Designing a nanobody against an Arabidopsis Bet v I/Major latex protein domain

The nanobody covers a patch of strands and an adjoining helix on this Arabidopsis Bet v I/Major latex protein domain-containing protein, a surface where hydrophobic side chains lie among acids and lysines. All structures and binding effects described here are computed, not measured.

Target sequence: MHVSKATRYIQGCDLLEGEWGKVGSILLWKLTFDGEPRVSKDRIEGIDVEKNVIQWRVLEGPLKKEYKSFLKTMKVSPKKGGTGSVVKWNMKYERIDEKVVHPERLLKFFVQVITEVDQYLLSED

Starting nanobody: QVQLQESGGGLVQAGGSLRLSCAASGSISEYDHLGWYRQAPGKQREFVAISTEDKNYYAGSVKGRFTISRDNAKNTVYLQMNSLEPEDTAVYYCNVLRGYRLYWGQGTQVTVSA

Predicted complex (target, then binder):
Amino acid sequence: MHVSKATRYIQGCDLLEGEWGKVGSILLWKLTFDGEPRVSKDRIEGIDVEKNVIQWRVLEGPLKKEYKSFLKTMKVSPKKGGTGSVVKWNMKYERIDEKVVHPERLLKFFVQVITEVDQYLLSED
Amino acid sequence: QVQLQESGGGLVQAGGSLRLSCAASGSISEYDHLGWYRQAPGKQREFVAISTEDKNYYAGSVKGRFTISRDNAKNTVYLQMNSLEPEDTAVYYCNVLRGYRLYWGQGTQVTVSA
């Protein structure tokens, strides 16, 4: 999934290594979080086209200062009883210590990002 | 807080070489990422090369021809561009990542004539 089009929250996504949509590819996400530009280097660790699942692991970025590991999984499913899709996020992480907050704000951010990407794609049809 | 100044651009014939420099106001050894991007007329800014903690990465279109490097003593990031092609014509921007922020230079023009 390419989310590199400009939105309020996504400034760009670069393919540093591999191929778009391939496991093992390295991506550099340029995001605006809490009004601040942030960068995350991620590896695609899983793709299941039949189940519409994509999984990224954070390799470098501000999250690595608070989390020893951070894995993001996104699944897109058809919406029951209607048109459209349901997007589910799962985050598996290990905090550096117990003083690090759980990433609830980050989860809300990704929900907002998906909402904006969906609207952008609809407007480009 | 971080100031960047690119230099080394100019006009070059296809097949030629140029070396771009980016002088940083702070110590580049403390930056997370150092990179080069470019923007051709009518196109979006695109990734060219980036130096990260583990290794250097290159866009497929420049791999094997361009090399990113740094000189920590001079606080300078370089882009060595060999075997230049007309499609490499663009404004080249350096950037750095420090403290979760991206900082950009003002750009330097590279023009490759056939």

Numbering is sequential along each chain, not by an antibody scheme. Mutations are always in the binder, and each candidate is compared with the parent, the best design so far. At the start, the binder's framework residues Y37 and F47 rest against target D14–L16, CDR2 meets target E17 and K41, and CDR3 reaches from target V39 to the helix.

1. What do Y100F and R101A in CDR3 do? Prediction: Binding is reduced. In the parent, Y100 lies against target P62 and K65, while R101 forms a salt bridge with target E36. The candidate loses a hydroxyl and a charge and cannot be placed reliably, so its contacts are unknown.

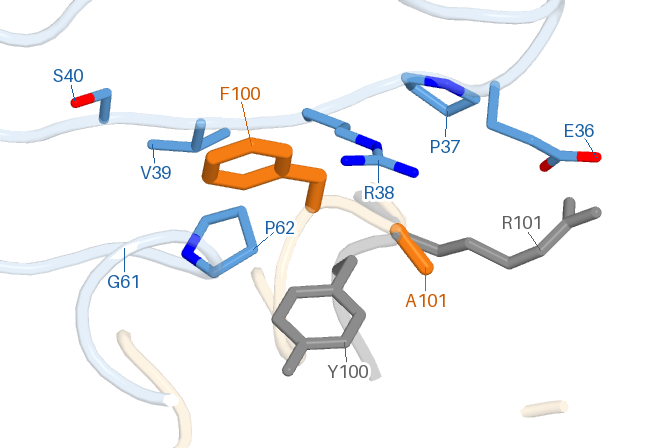
Y100F and R101A overlaid on the parent's pose near target E36 and P62, with old side chains gray, new ones orange and target residues blue. Here and below, any dashes link polar atoms that lie close in one sampled model; only those that persist from model to model count as bonds in the text.

2. How do Y100D and R101L fare at the same positions? Prediction: The pair is computed to be unfavorable. Again no dependable pose emerges. Losing the ring against the helix or the bridge to target E36 could be responsible.

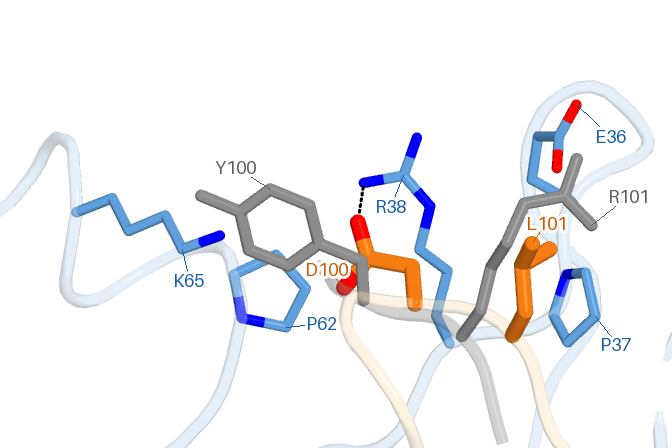
Y100D and R101L near target E36, P62 and K65.

3. What follows from I50L, T52D, K55A and Y57D in CDR2? Prediction: Affinity is expected to fall. The mutations remove K55's salt bridge to target E17 and Y57's ring from target L16 and I26, and replace both hydrogen-bond partners of target K41. The new pose is too uncertain to assign blame.

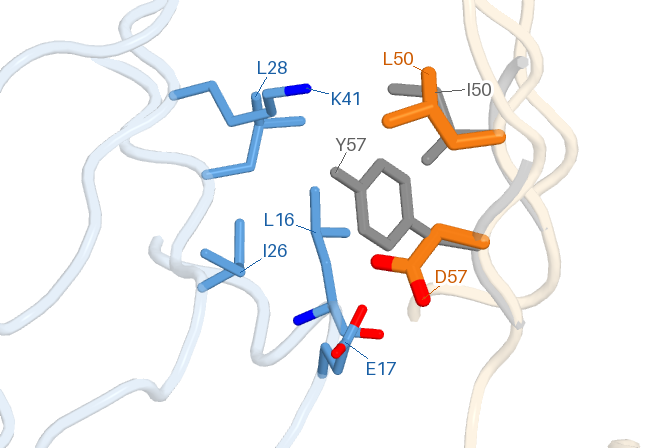
Y57D and I50L overlaid on the parent's pose beside target L16, E17, I26 and K41.

4. What is the effect of L97I and L102E in CDR3? Prediction: Binding is greatly improved, and this candidate becomes the parent. I97 touches target V39 as leucine did. E102 keeps the contacts with target K30 and V39 and adds a salt bridge to K30. Glutamate probably suits this spot because its methylenes can pack while its tip pairs with lysine, though I97 may contribute.

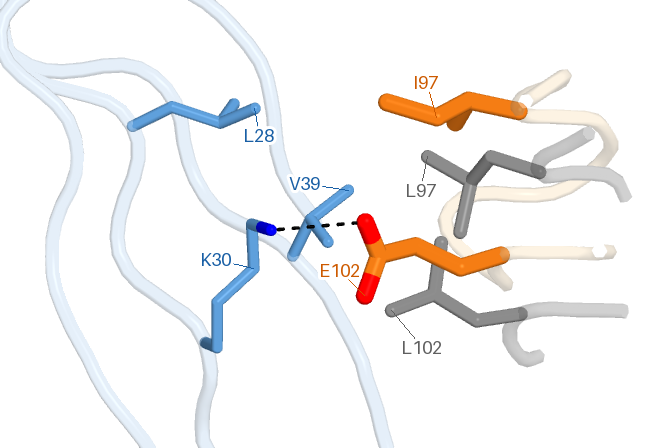
L102E and L97I with target L28, K30 and V39.

5. How does the new parent respond to Y100V and R101L? Prediction: The complex is strongly destabilized. Y100 in this parent covers target G61, P62 and K65 and makes a backbone hydrogen bond with target V39, whereas R101 only grazes the target. No reliable pose is found; β-branched valine may fit the loop poorly.

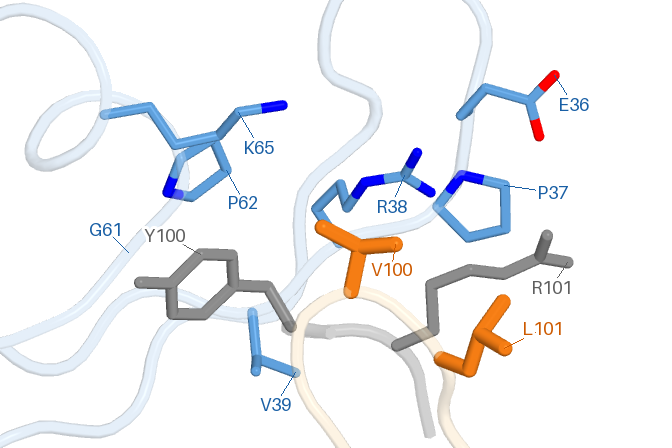
Y100V and R101L overlaid on the parent's pose near target E36, V39, P62 and K65.

6. What happens with Y58L in CDR2 and R101N in CDR3? Prediction: Binding is reduced. Position 58 still only brushes target L16, and N101 makes no lasting contact. CDR2 gains contacts, but Y100 loses its hold on target V39, G61 and K65, suggesting an indirect effect on CDR3.

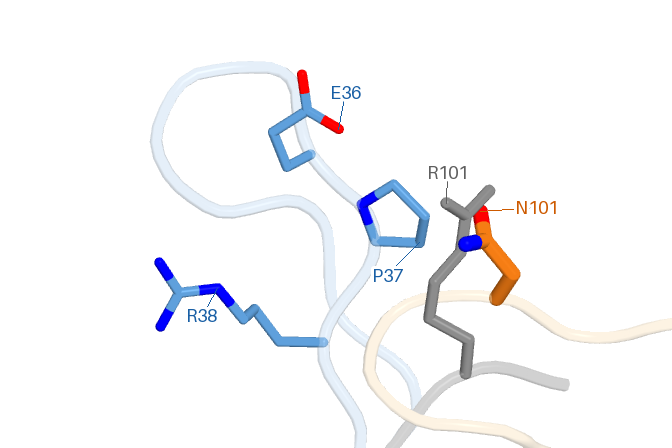
R101N beside target E36, P37 and R38.

7. What do D54E in CDR2 and G99D in CDR3 bring? Prediction: They are expected to enhance affinity, and both are carried forward. Neither position had steady contact in the parent. E54 still has none, but D99 forms a salt bridge with target K65. This plausibly outweighs the loss of binder H33's hydrogen bond to target E60.

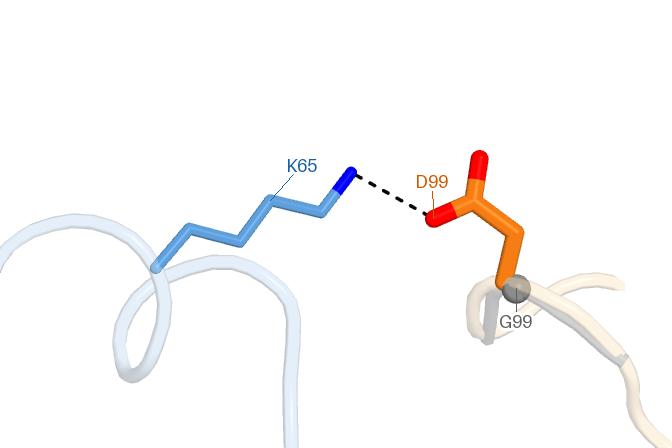
G99D with target K65.

8. What if E54D, I97L and D99G restore starting residues, alongside E102M? Prediction: The set is computed to be unfavorable. M102 still lies against target K30 and V39, but the salt bridges to target K30 and K65 disappear. D54 gains one to target K41 while sitting near the like-charged target E60. The result suggests that CDR3's acids offer something packing alone does not.

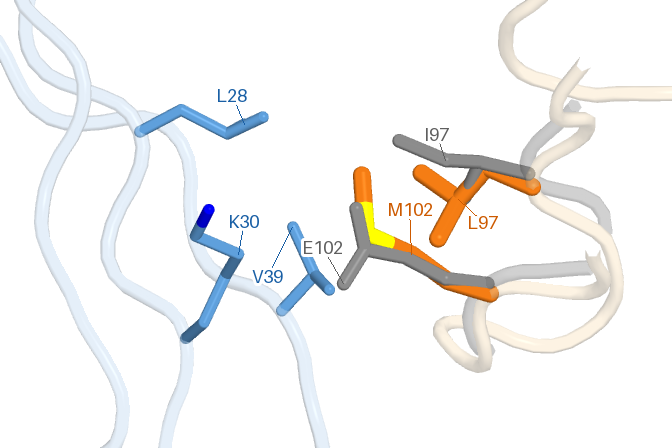
E102M and I97L with target L28, K30 and V39.

9. Where do T52A in CDR2 and Y100T in CDR3 lead? Prediction: Binding is reduced, and the nanobody adopts a different pose. T100 touches target R8, having left the helix, while position 52 moves from the edge of target K41 to target V39. Threonine is β-branched like valine, which may again disturb CDR3.

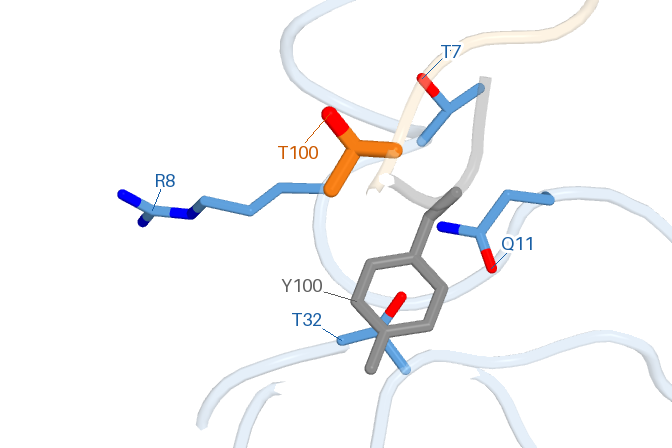
Y100T near target T7, R8 and Q11, with the old binder laid onto the new pose.

10. How do T52I and D99S compare with the parent? Prediction: A large loss of affinity is expected. Serine cannot replace D99's salt bridge to target K65, and isoleucine puts a hydrophobic group near target K41. With the pose unresolved, either could be the cause.

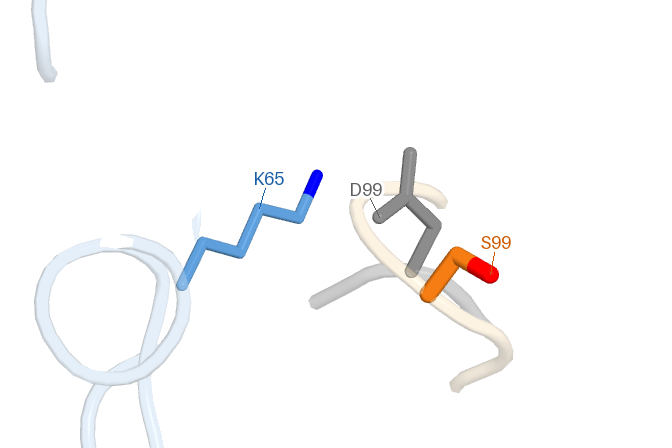
D99S overlaid on the parent's pose beside target K65.

11. What comes of I50L with Y100S? Prediction: Binding is essentially unchanged, and the parent stays. S100 gives up the ring's contacts with target E60, G61, P62 and K65 but keeps the backbone hydrogen bond to target V39. L50 settles against target L16, and binder H33 regains its bond to target E60, perhaps compensating. The ring is apparently dispensable in this setting.

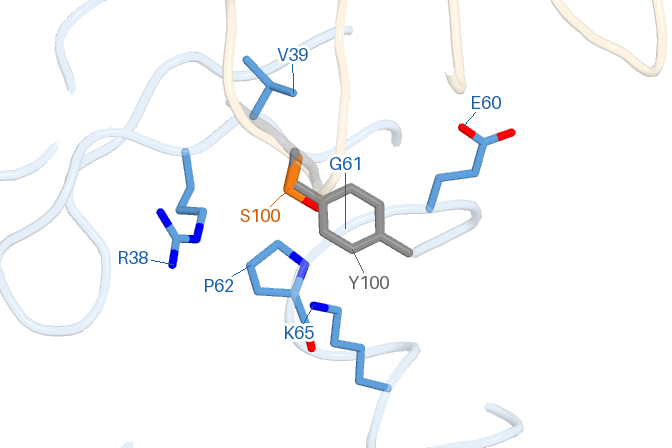
Y100S with target V39, E60, P62 and K65.

12. What do E30D and H33D in CDR1 do together with T52S and E53R in CDR2? Prediction: They stabilize the modelled complex, giving a new parent. H33 and T52 only skimmed target K41; now D33 forms a salt bridge with it and S52 a hydrogen bond. Binder E54 also pairs with K41, and Y100 hydrogen-bonds to target E60. D30 and R53 make no steady contact, so the polar cluster around K41 is the likeliest explanation.

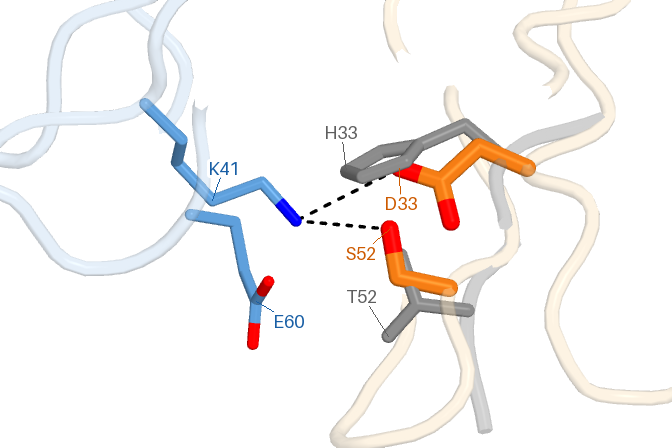
H33D and T52S with target K41 and E60.

13. What is the result of I50W with Y100F? Prediction: Binding is sharply reduced. W50 presses against target L16 and L28, and F100 keeps the ring contacts but loses the hydrogen bond to target E60. Binder S52 and E54 lose their bonds to target K41, while D33 and E54 sit near the like-charged E60. The bulky tryptophan may distort this cluster.

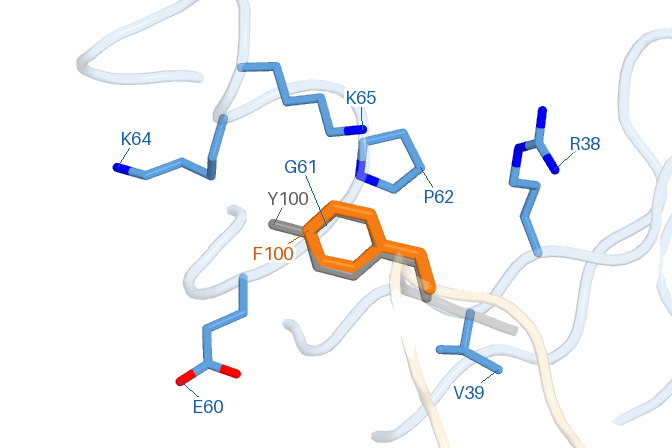
Y100F with target V39, E60, P62 and K65.

14. And Y100F with E102N? Prediction: This pair is computed to be unfavorable. F100 again lacks the hydroxyl for target E60. The shorter, neutral N102 loses target K30 and scarcely reaches target V39, and binder Y37's hydrogen bond to K30 also goes. Both mutations may cost something.

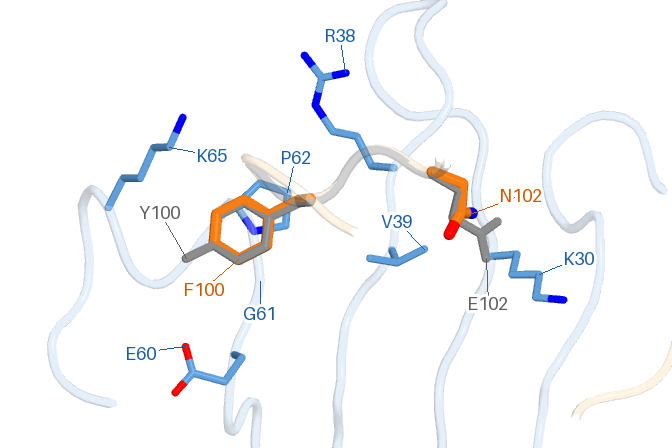
Y100F and E102N with target K30, V39 and E60.

15. How do S52W, Y57K, Y58F and R101Y perform? Prediction: They are expected to reduce affinity. W52 gains contacts with target I26 and E60, but the S52 and E54 bonds to target K41 vanish. K57 takes over the salt bridge to target E17 from binder K55 and leaves target L16 and I26. F58 changes little, and Y101 trades target R38 for P37. The new contacts seem not to repay those lost.

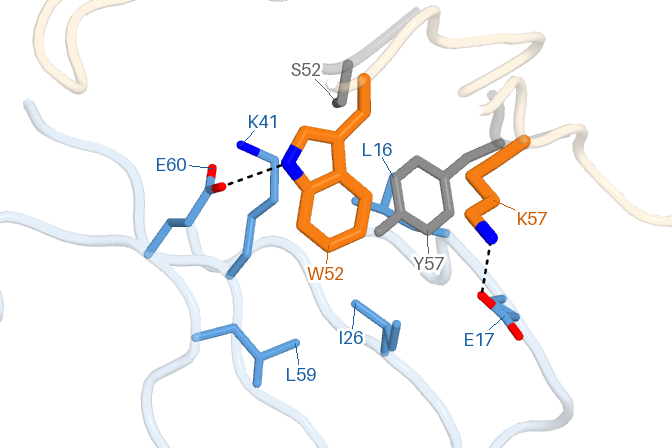
Y57K and S52W with target L16, E17, I26, K41 and E60.

16. What do Y57P and Y100R do? Prediction: They greatly destabilize the modelled complex. P57 touches only target L16, losing E17 and I26, and may strain the backbone. R100 still reaches the helix but brings positive charge next to target K65. Binder S52 and E54 also let go of target K41.

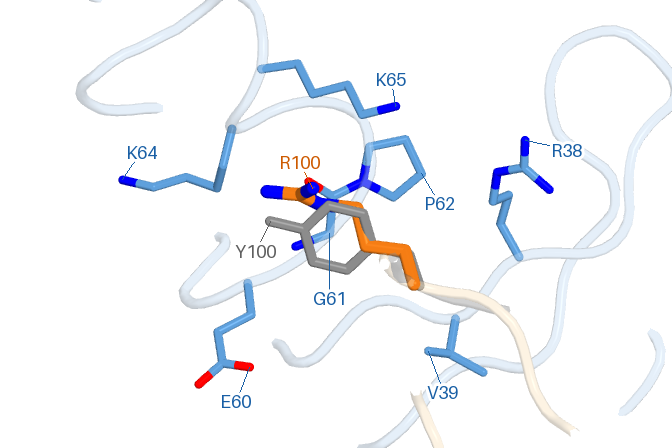
Y100R with target V39, G61, P62 and K65.

Candidate 12 is the best overall, with a confidently modelled interface and predicted binding greatly improved over the start. It carries E30D, H33D, T52S, E53R, D54E, L97I, G99D and L102E.

Final nanobody: QVQLQESGGGLVQAGGSLRLSCAASGSISDYDDLGWYRQAPGKQREFVAISSREKNYYAGSVKGRFTISRDNAKNTVYLQMNSLEPEDTAVYYCNVIRDYREYWGQGTQVTVSA

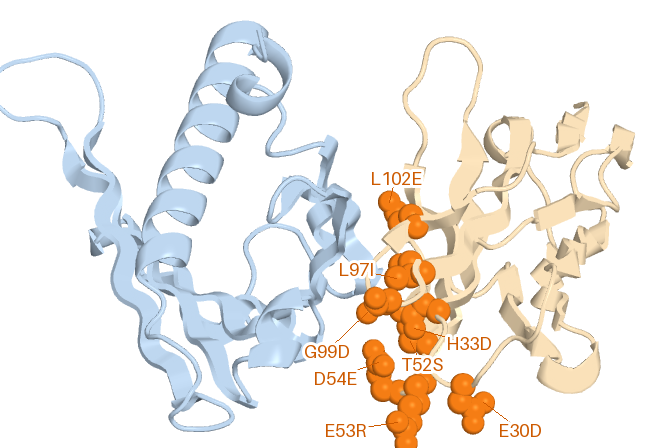
The final complex, with the target pale blue, the binder pale orange and side chains that differ from the start as orange spheres.

The predictions favor a binder that answers this target's lysines with acids: E102 for target K30, D99 for target K65, and D33 and E54, supported by a small polar S52, for target K41. Hydrophobic contact comes from binder F47 and Y57 around target L16 and from I97 against target V39, while binder Y37 bonds to target D14 and K55 pairs with target E17. At binder position 100, they favor keeping the backbone bond to target V39, with tyrosine also reaching target E60, though serine is tolerated alongside I50L.

They disfavor neutralizing the CDR3 acids, crowding positions 50 and 52 with large hydrophobic residues, replacing Y57, and putting β-branched or charged residues at position 100. Every candidate changes several residues at once, so these preferences for individual positions remain inferences.